The surface that this nanobody covered on its target, a nucleotidyltransferase domain protein, was assembled from short stretches of helix, strand and loop. It offered a loop bearing a tryptophan and a histidine, a patch of aliphatic side chains, and scattered acidic and basic groups.

Target sequence: MSQMLNERDIQEIVRRIVEVADPERIILFGSYANGTATEDSDVDLLVVTEALVGPREETVRVRRALDPFRVGFDLILCSTEDFEVRRQAKWHIVYEADKTGRLLYDRRGIQPTGAQRVA

Starting nanobody sequence: QVQLVETGGGLVQAGGSLRLSCVASGGTSDIKMVGWFRQAPGKERDFVAGISWKYGSAYYQDSVKGRFTISRDNAKNTVYLQMNSLKPEDTAVYYCKANVLDRDRGGVLYDVWGRGTLVTVSS

The predicted pose of the binder on its target:
């Protein structure tokens, strides 16, 4: 059953990813970030981790944490080092995510913003 | 696994136009961004234009803005670079590059280059 995510769902997604992956940063991009999402839209997420030694295993852990949500997830994982390089490259999807996306979580910040939707 | 093939290069007079094509094959649903780069003799490869596969957002180097247009046709797995008002300094080998999600390694990205197509702009 397809359904759109709301802000409480986004908060829970962040909590679950942080719990299993301890990322430095989570960025929401694409249709959910620009307000054009529909019930059929995938959720585009960039998950930045300080080190990415076992990316397949890390991705499996993240996907399992998100199984309860009945939407498609388009997950991209990258290391902090790769993020910092690729955010400068106009040809890279990381650049698009960084410039047009919504920062959901920053390890050095307070817990995710948007605990309640401000319409 | 993703492979890119460029076509459309050739010799053209200054002020003329060319349209380059980059045809993608193999796992094309995993492509995130496609870009064009160029390498003039004795220089490094420079970014020219890029386009988001899914969303169609286009990005350009300042020197080509207004003269070049990047576009995509996902049904044909093809990205185009329309080059108008060509100048001799546009002479270069043009390469297509894709930023691709690696499904076998989960959610990490890799880059693929095409073999290039030569554009020569004569005065």
């Amino acid at each position: 059953m397809s359904q759109m995510l709301n802000e409480r769902d986004i908060q829970e997604i962040v909590r679950r990813i942080v719990e299993v992956a301890d990322p430095e940063r989570i960025i929401l991009f694409g249709s959910y970030a620009n307000g054009t999402a529909t019930e059929d839209s995938d959720v585009d997420l960039l998950v930045v981790t300080e080190a990415l030694v076992g990316p397949r295993e890390e991705t499996v852990r993240v996907r399992r944490a998100l199984d309860p949500f009945r939407v498609g997830f388009d997950l991209i994982l990258c290391s902090t080092e790769d993020f910092e390089v690729r955010r400068q490259a106009k040809w890279h999807i990381v650049y698009e995510a960084d410039k047009t996306g919504r920062l959901l979580y920053d390890r050095r910040g307070i817990q995710p913003t948007g605990a309640q939707r401000v319409a | 696994q993703v492979q890119l093939v460029e076509t459309g290069g050739g010799l053209v007079q200054a002020g003329g136009s060319l349209r380059l094509s980059c045809v993608a094959s193999g796992g094309t649903s995993d492509i995130k961004m496609v870009g064009w780069f160029r390498q003039a003799p004795g220089k490094e490869r420079d970014f020219v234009a890029g386009i988001s596969w899914k969303y169609g957002s286009a990005y350009y180097q300042d020197s080509v803005k207004g003269r070049f247009t990047i576009s995509r046709d996902n049904a044909k797995n093809t990205v185009y670079l329309q080059m108008n008002s060509l100048k001799p300094e546009d002479t270069a080998v043009y390469y297509c590059k894709a930023n691709v999600l690696d499904r076998d390694r989960g959610g990490v990205l890799y880059d693929v280059w095409g073999r290039g197509t030569l554009v020569t702009v004569s005065s």

All structures and binding changes described here were predicted by computation, not observed in experiments. Numbering runs sequentially along each chain and follows no antibody scheme. Each design was made from the best one so far, called the reference, and compared with it.

The first design changed the binder by N99L, in CDR3. The asparagine had rested against the target's W91 and H92 and hydrogen-bonded to H92 and the backbone of I93. What followed for predicted binding was impairment. Leucine kept the packing but could make neither hydrogen bond, and the binder's L109 and D111 also lost contacts. The site appeared to need polar partners as well as cover.

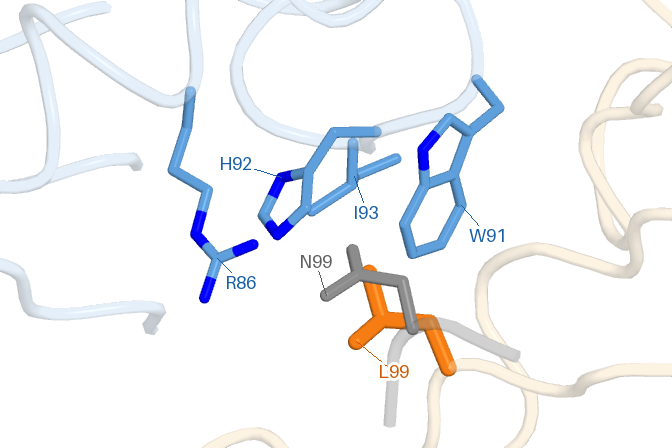
N99L beside the target's R86, W91, H92 and I93, with the old side chain in gray, the new one in orange and target residues in blue. Here and below, any dashes link polar atoms that lie close in one sampled model; the text goes by what most predictions agree on, which may be fewer bonds.

S57A in CDR2 was paired with G106D in CDR3. The serine had only grazed the target's E96, and the glycine R56 and T59. The computed reading was a probable loss in affinity. Alanine made no lasting contact, aspartate merely brushed P55 and R56, and the binder's G107 lost its backbone hydrogen bond to the target's L77. Replacing a flexible glycine may have disturbed the loop, though the edits were not separated.

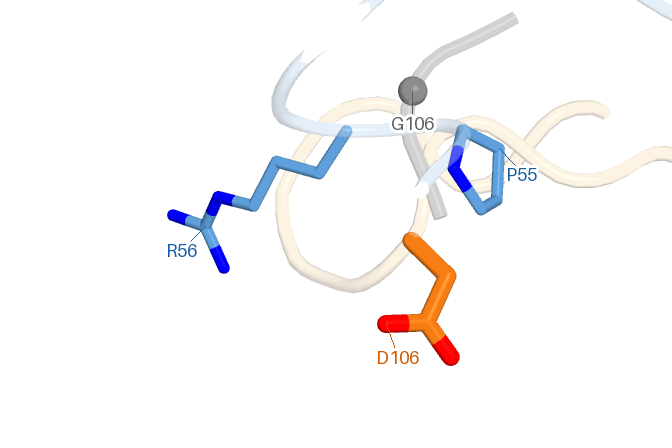
G106D near the target's P55 and R56, with the old binder superimposed on the new pose.

N99E, R103N and V108I came together in CDR3. N99 had hydrogen-bonded to the target's H92 and I93, R103 had lain near the like-charged R63, and V108 had rested on P55. With these edits, modelled engagement was enhanced, and the design became the reference. Glutamate kept the hydrogen bonds and added a salt bridge to the target's R86. Asparagine removed the close pairing of positive charges, while isoleucine stayed on P55. Better charge matching was a plausible cause, but no single edit could be credited.

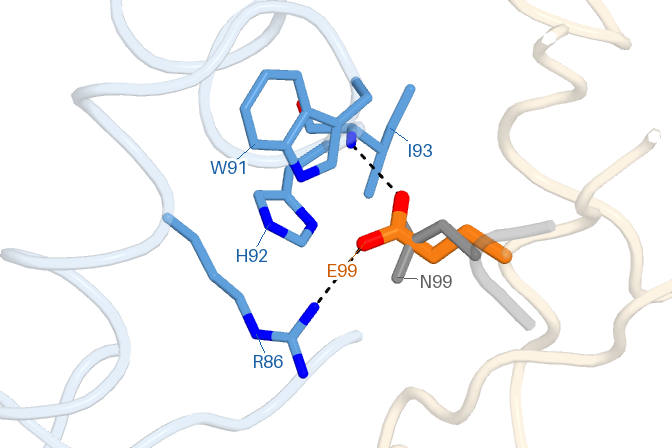
N99E among the target's R86, W91, H92 and I93.

S52N replaced a CDR2 serine that hydrogen-bonded to the target's E96. Predicted affinity increased, and the edit was carried forward. Asparagine kept the bond and also packed against E96, while the binder's S57 gained its own hydrogen bond to that glutamate. The slightly longer side chain probably allowed a more complete set of donors around the carboxylate.

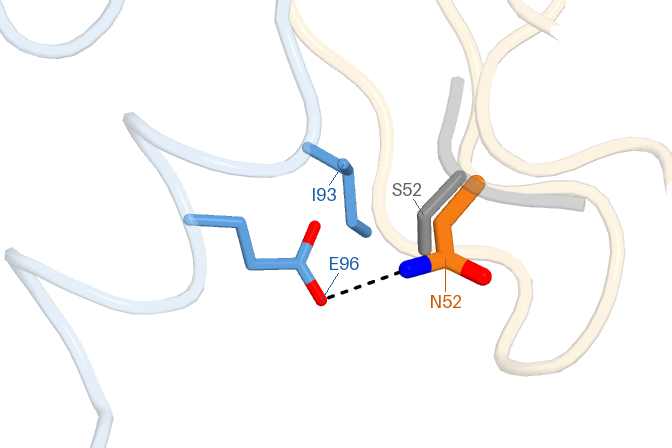
S52N with the target's I93 and E96.

The next design combined K54R, E99Q and G107F. K54 in CDR2 had formed salt bridges with the target's D42 and D44, E99 had paired with R86, and G107 had bonded backbone to backbone with L77. This variant was computed to be a much weaker binder than the reference. Arginine extended the salt bridges to D74, and phenylalanine lay on T59 and R63 but gave up the backbone bond. Glutamine kept the hydrogen bonds of glutamate without its salt bridge, which made the missing charge a suspect.

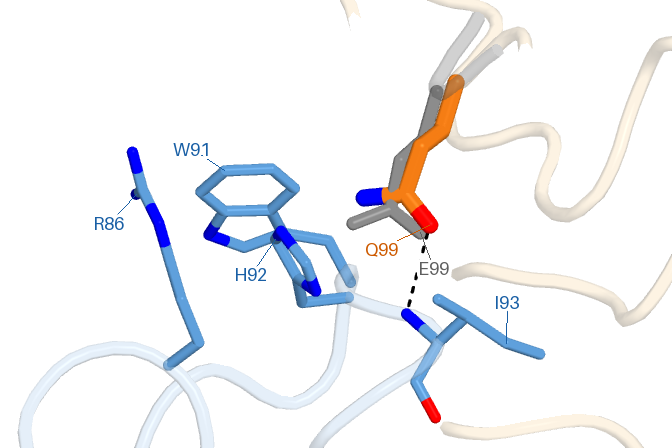
E99Q beside the target's R86, W91, H92 and I93.

The binder was next changed by E99M and R105Y. E99 had made its polar links to the target's R86, H92 and I93, while R105 in CDR3 had lain against R56 despite their like charges. A large impairment of predicted binding followed. Tyrosine still covered R56, now without repulsion. Methionine touched W91, H92 and I93 but made no polar links, and the binder's M33 slipped off W91 and H92. Greasy contact at position 99 seemed a poor substitute for the carboxylate.

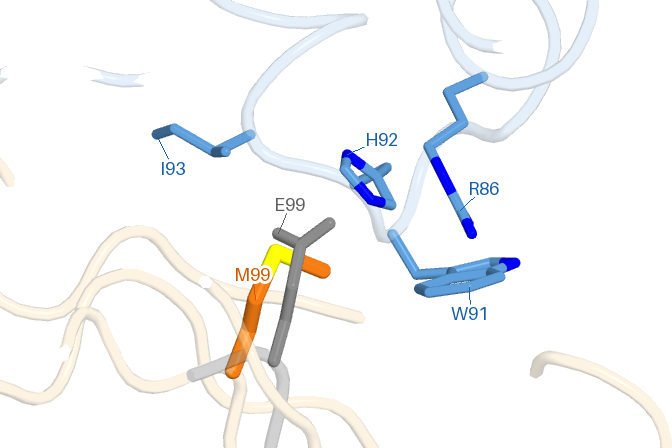
E99M with the target's R86, W91, H92 and I93.

D104E lengthened a CDR3 side chain that had scarcely reached the target's R56. The model suggested no real difference in affinity, and the reference stood. Glutamate remained just as peripheral, so the added reach apparently found no partner.

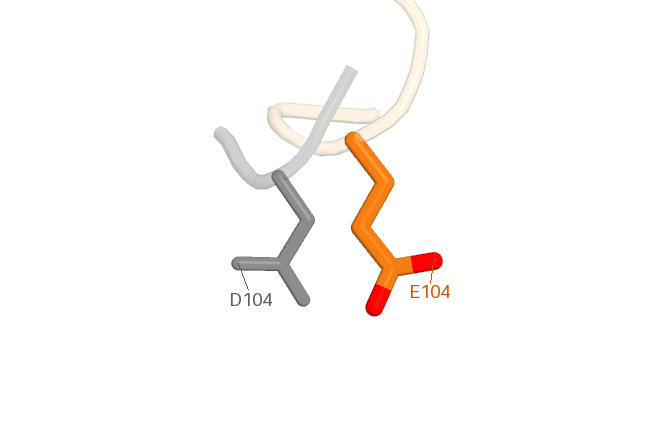
D104E, with no target residue near enough to be drawn.

K32R in CDR1 was joined by G107Y and L109I in CDR3. K32 had paired with the target's D74 and touched I93, G107 had bonded to the L77 backbone, and L109 had covered I76 and I93. With these edits, predicted engagement was impaired. Arginine reproduced the lysine's contacts, and tyrosine traded the backbone bond for packing on T59, L75 and L77. Isoleucine kept I76 but lost I93, so its different branching may have fitted the hydrophobic patch less well.

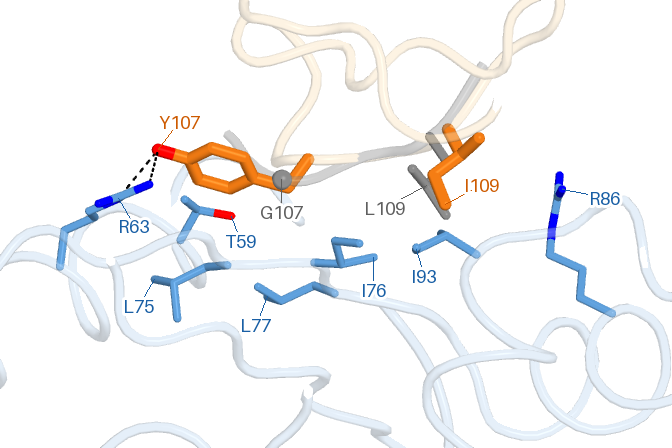
G107Y and L109I near the target's T59, L75, I76, L77 and I93.

L101Q placed an amide where a CDR3 leucine had packed against the target's I76. Computed affinity stayed put, and the edit was not kept. Glutamine hydrogen-bonded to the backbone of L75, while the binder's L109 gained contact with R86 and its G107 lost the bond to L77. These gains and losses may have cancelled.

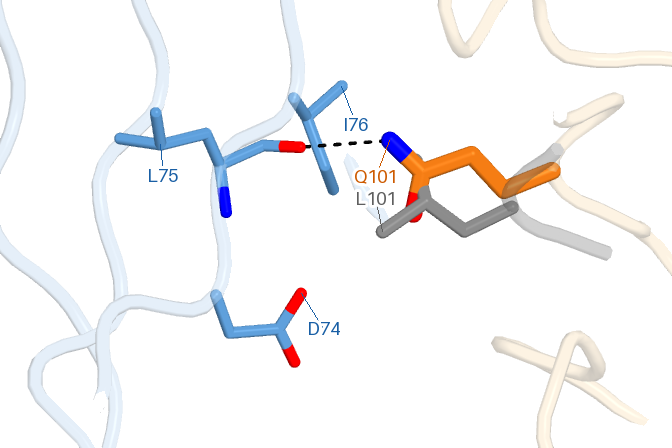
L101Q beside the target's D74, L75 and I76.

S57P, E99L and R105Y were then combined. S57 had hydrogen-bonded to the target's E96, E99 had engaged R86, H92 and I93, and R105 had rested on R56. The variant was predicted to bind far more weakly. Proline, lacking a donor, hardly met E96, leucine retained only packing on H92, and tyrosine stayed on R56. Polar bonds had been removed at separate sites, and either loss could have contributed.

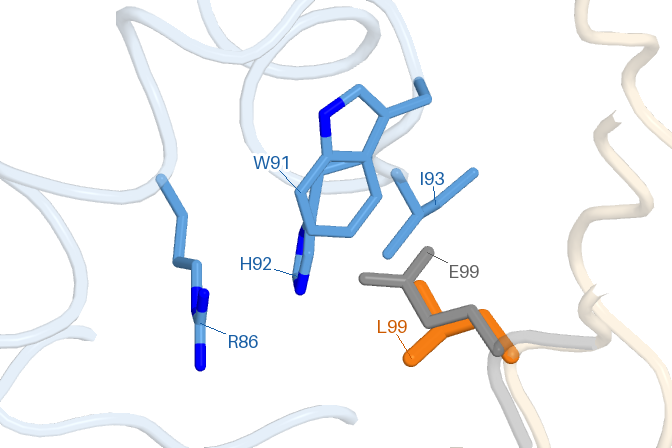
E99L with the target's R86, W91, H92 and I93.

Another design carried E99N, G107Y and I108V. E99 had held the salt bridge to the target's R86, G107 the backbone bond to L77, and I108 a contact with P55. What followed in the model was impaired binding. Asparagine preserved the hydrogen bonds to H92 and I93 but not the bridge, tyrosine lay only on T59, and valine lost its hold on P55. The result again suggested that charge mattered at position 99, without isolating it.

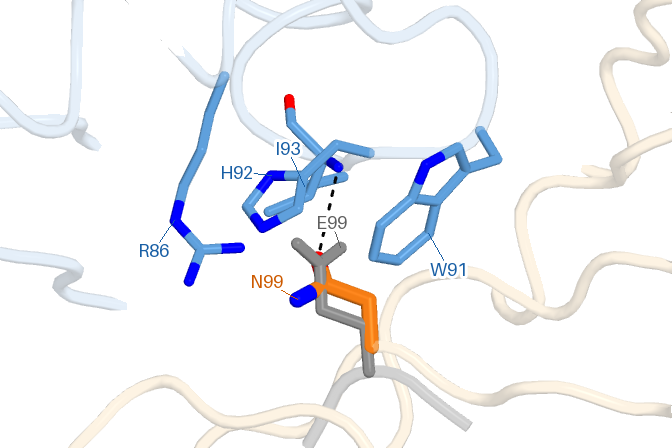
E99N beside the target's R86, W91, H92 and I93.

Y59A in CDR2 was paired with G107R. The binder's Y59 had spread over the target's K90, Y95 and E96 and hydrogen-bonded to E96, while G107 had bonded to L77. The computed reading was probably no real difference, and the reference was retained. Alanine kept only K90, and arginine lay on T59, near the like-charged R63. The binder's L109 gained packing and a backbone hydrogen bond with R86, but the contacts did not fully explain why so much could be lost so cheaply.

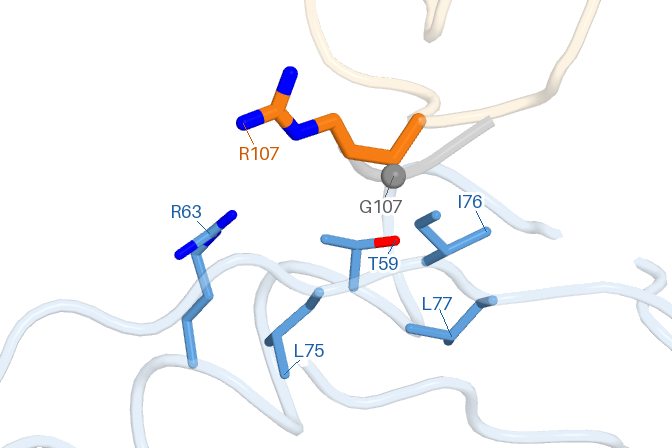
G107R near the target's T59, R63, L75, I76 and L77.

G106K added a long, basic side chain to a residue whose backbone hydrogen-bonded to the target's T59. Predicted engagement was preserved, and the edit was set aside. The bond survived, presumably because it did not depend on the side chain, and the binder's L109 picked up contact with R86.

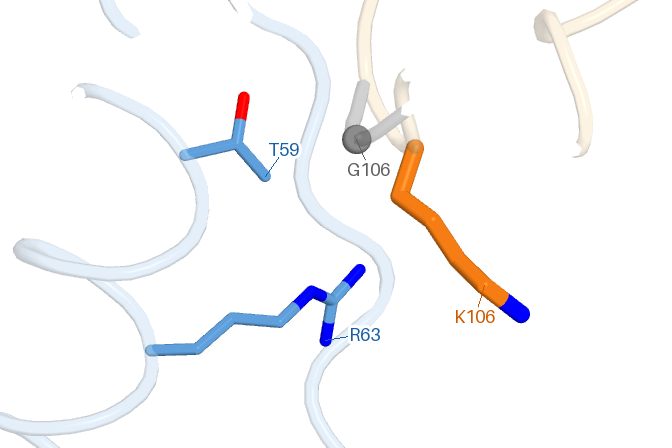
G106K with the target's T59 and R63.

K97R and G107Y were introduced together in CDR3. K97 had only skimmed the target's W91 and H92, and G107 had made its backbone bond to L77. Predicted affinity increased, and this design became the reference. Arginine packed on W91 and hydrogen-bonded to its backbone and to H92, despite lying near the positive R86. Tyrosine gave up the L77 bond and covered P55, R56 and T59 on the target's helix, while the binder's L109 gained packing and a backbone bond with R86. Since G107Y had also appeared in designs predicted to be weaker, any benefit from it probably depended on the accompanying residues.

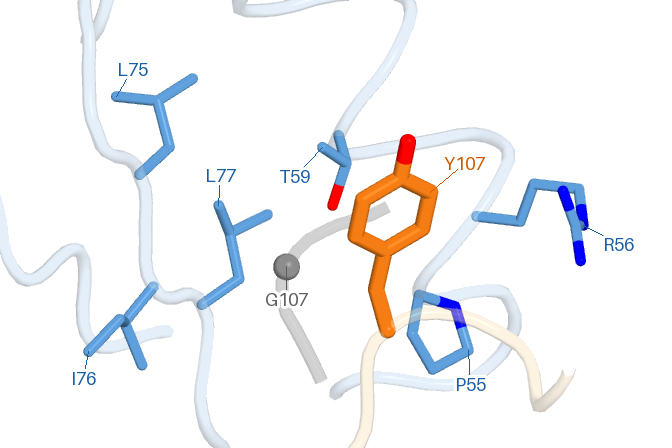
G107Y with the target's P55, R56, T59, L75, I76 and L77.

Y55H and R97F came next. Y55 in CDR2 had packed on the target's G30 and D44 and hydrogen-bonded to D44, while R97 had bonded to W91 and H92. As a variant of the reference, this was a weaker binder in the model. Histidine made only glancing contact with G30, S31 and D44, and phenylalanine kept the W91 packing without the hydrogen bonds. New contacts elsewhere, including a salt bridge from the binder's D111 to R86, apparently failed to compensate.

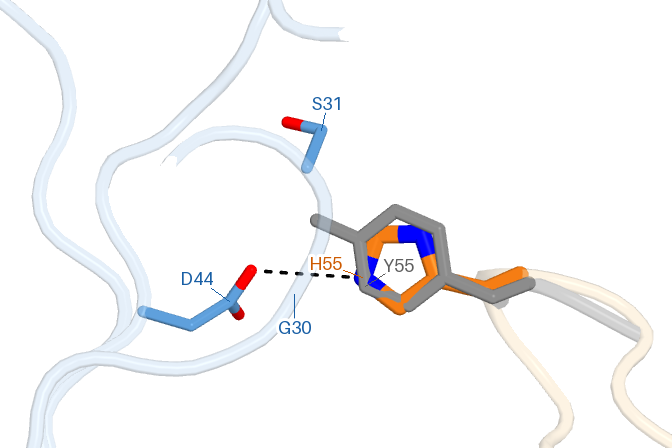
Y55H near the target's G30, S31 and D44.

The binder was then changed by M33W and R97Y. M33 in CDR1 had nestled against the target's W91, H92 and I93, and R97 had engaged W91 and H92. Predicted binding was impaired. Tryptophan touched only W91, and tyrosine kept the W91 packing and the bond to H92 but lost the bond to the W91 backbone. Rigid rings probably followed this loop less closely than flexible chains had.

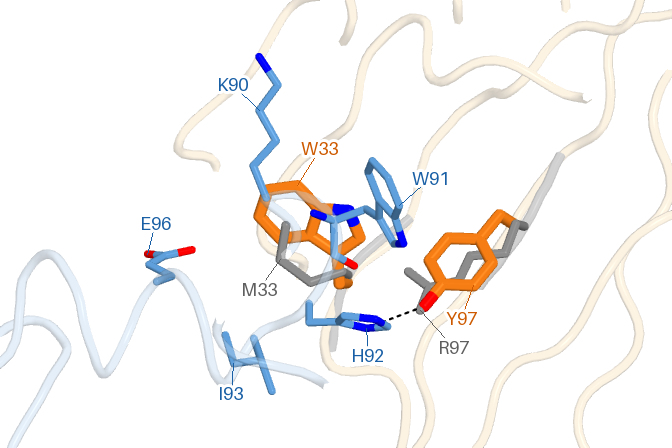
M33W and R97Y around the target's K90, W91, H92, I93 and E96.

E99M was combined with L109D. E99 had made its salt bridge and hydrogen bonds, and L109 had packed on the target's R86 and I93 and bonded to R86 through its backbone. The computed reading was a large loss in affinity. Methionine offered only packing, aspartate found no stable partner, and the binder's K32 lost touch with I76 and I93. Polar and nonpolar character seemed to have been placed the wrong way round for these neighboring sites.

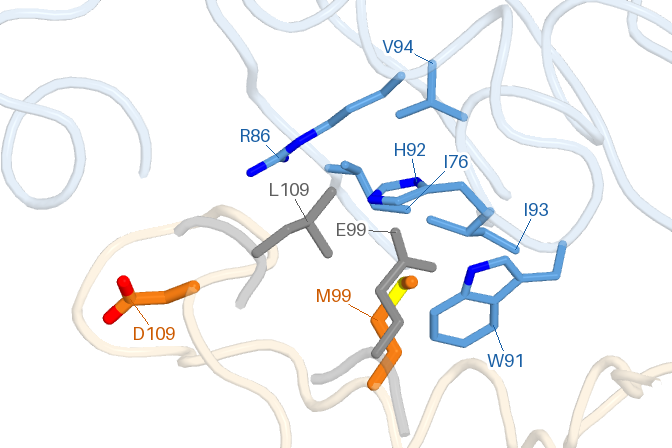
E99M and L109D among the target's I76, R86, W91, H92, I93 and V94.

N103I was paired with L109F. N103 had made no lasting contact, whereas L109 had engaged the target's R86 and I93. Modelled engagement was preserved, and the reference stayed in place. Isoleucine remained clear of the target. Phenylalanine spread over I76, R86, I93 and V94, but the backbone bond to R86 disappeared, as did the packing of the binder's R97 on W91. The patch evidently had room for a ring without rewarding it.

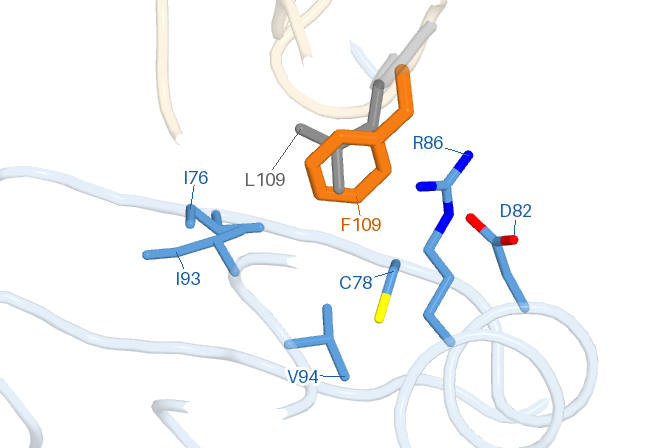
L109F with the target's I76, R86, I93 and V94.

The best design overall carried S52N, K97R, N99E, R103N, G107Y and V108I. It was predicted to bind far better than the starting nanobody, with a confidently modelled interface.

Final sequence: QVQLVETGGGLVQAGGSLRLSCVASGGTSDIKMVGWFRQAPGKERDFVAGINWKYGSAYYQDSVKGRFTISRDNAKNTVYLQMNSLKPEDTAVYYCRAEVLDNDRGYILYDVWGRGTLVTVSS

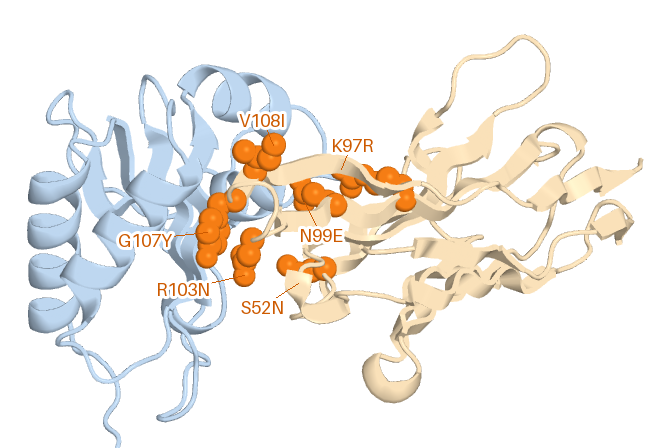
The final complex, with the target in pale blue, the binder in pale orange and the side chains that differ from the start as orange spheres.

The predictions favored a binder that met the target's R86 and its W91–I93 stretch with both packing and polar bonds. Glutamate at binder position 99 had the most consistent support: every design that replaced it fared worse, although always alongside other edits. Arginine at 97 supplied further hydrogen bonds, methionine at 33 fitted the same stretch, and the framework's F37 and F47 enclosed the target's W91.

On the acidic parts of the target, the favored design placed donors N52 and S57 around E96, basic side chains at 32 and 54 against D74, D42 and D44, and tyrosine at 55 against D44. Leucine or phenylalanine at 109 suited the patch around I93, while tyrosine at 107 and isoleucine at 108 covered the helix at P55. Binder positions 101, 103, 104 and 106 tolerated some substitutions, as did 59 in one combination. The predictions argued against neutral or greasy residues at 99 and, less cleanly, against aromatic rings at 33 and 97, histidine at 55 and an acid at 109.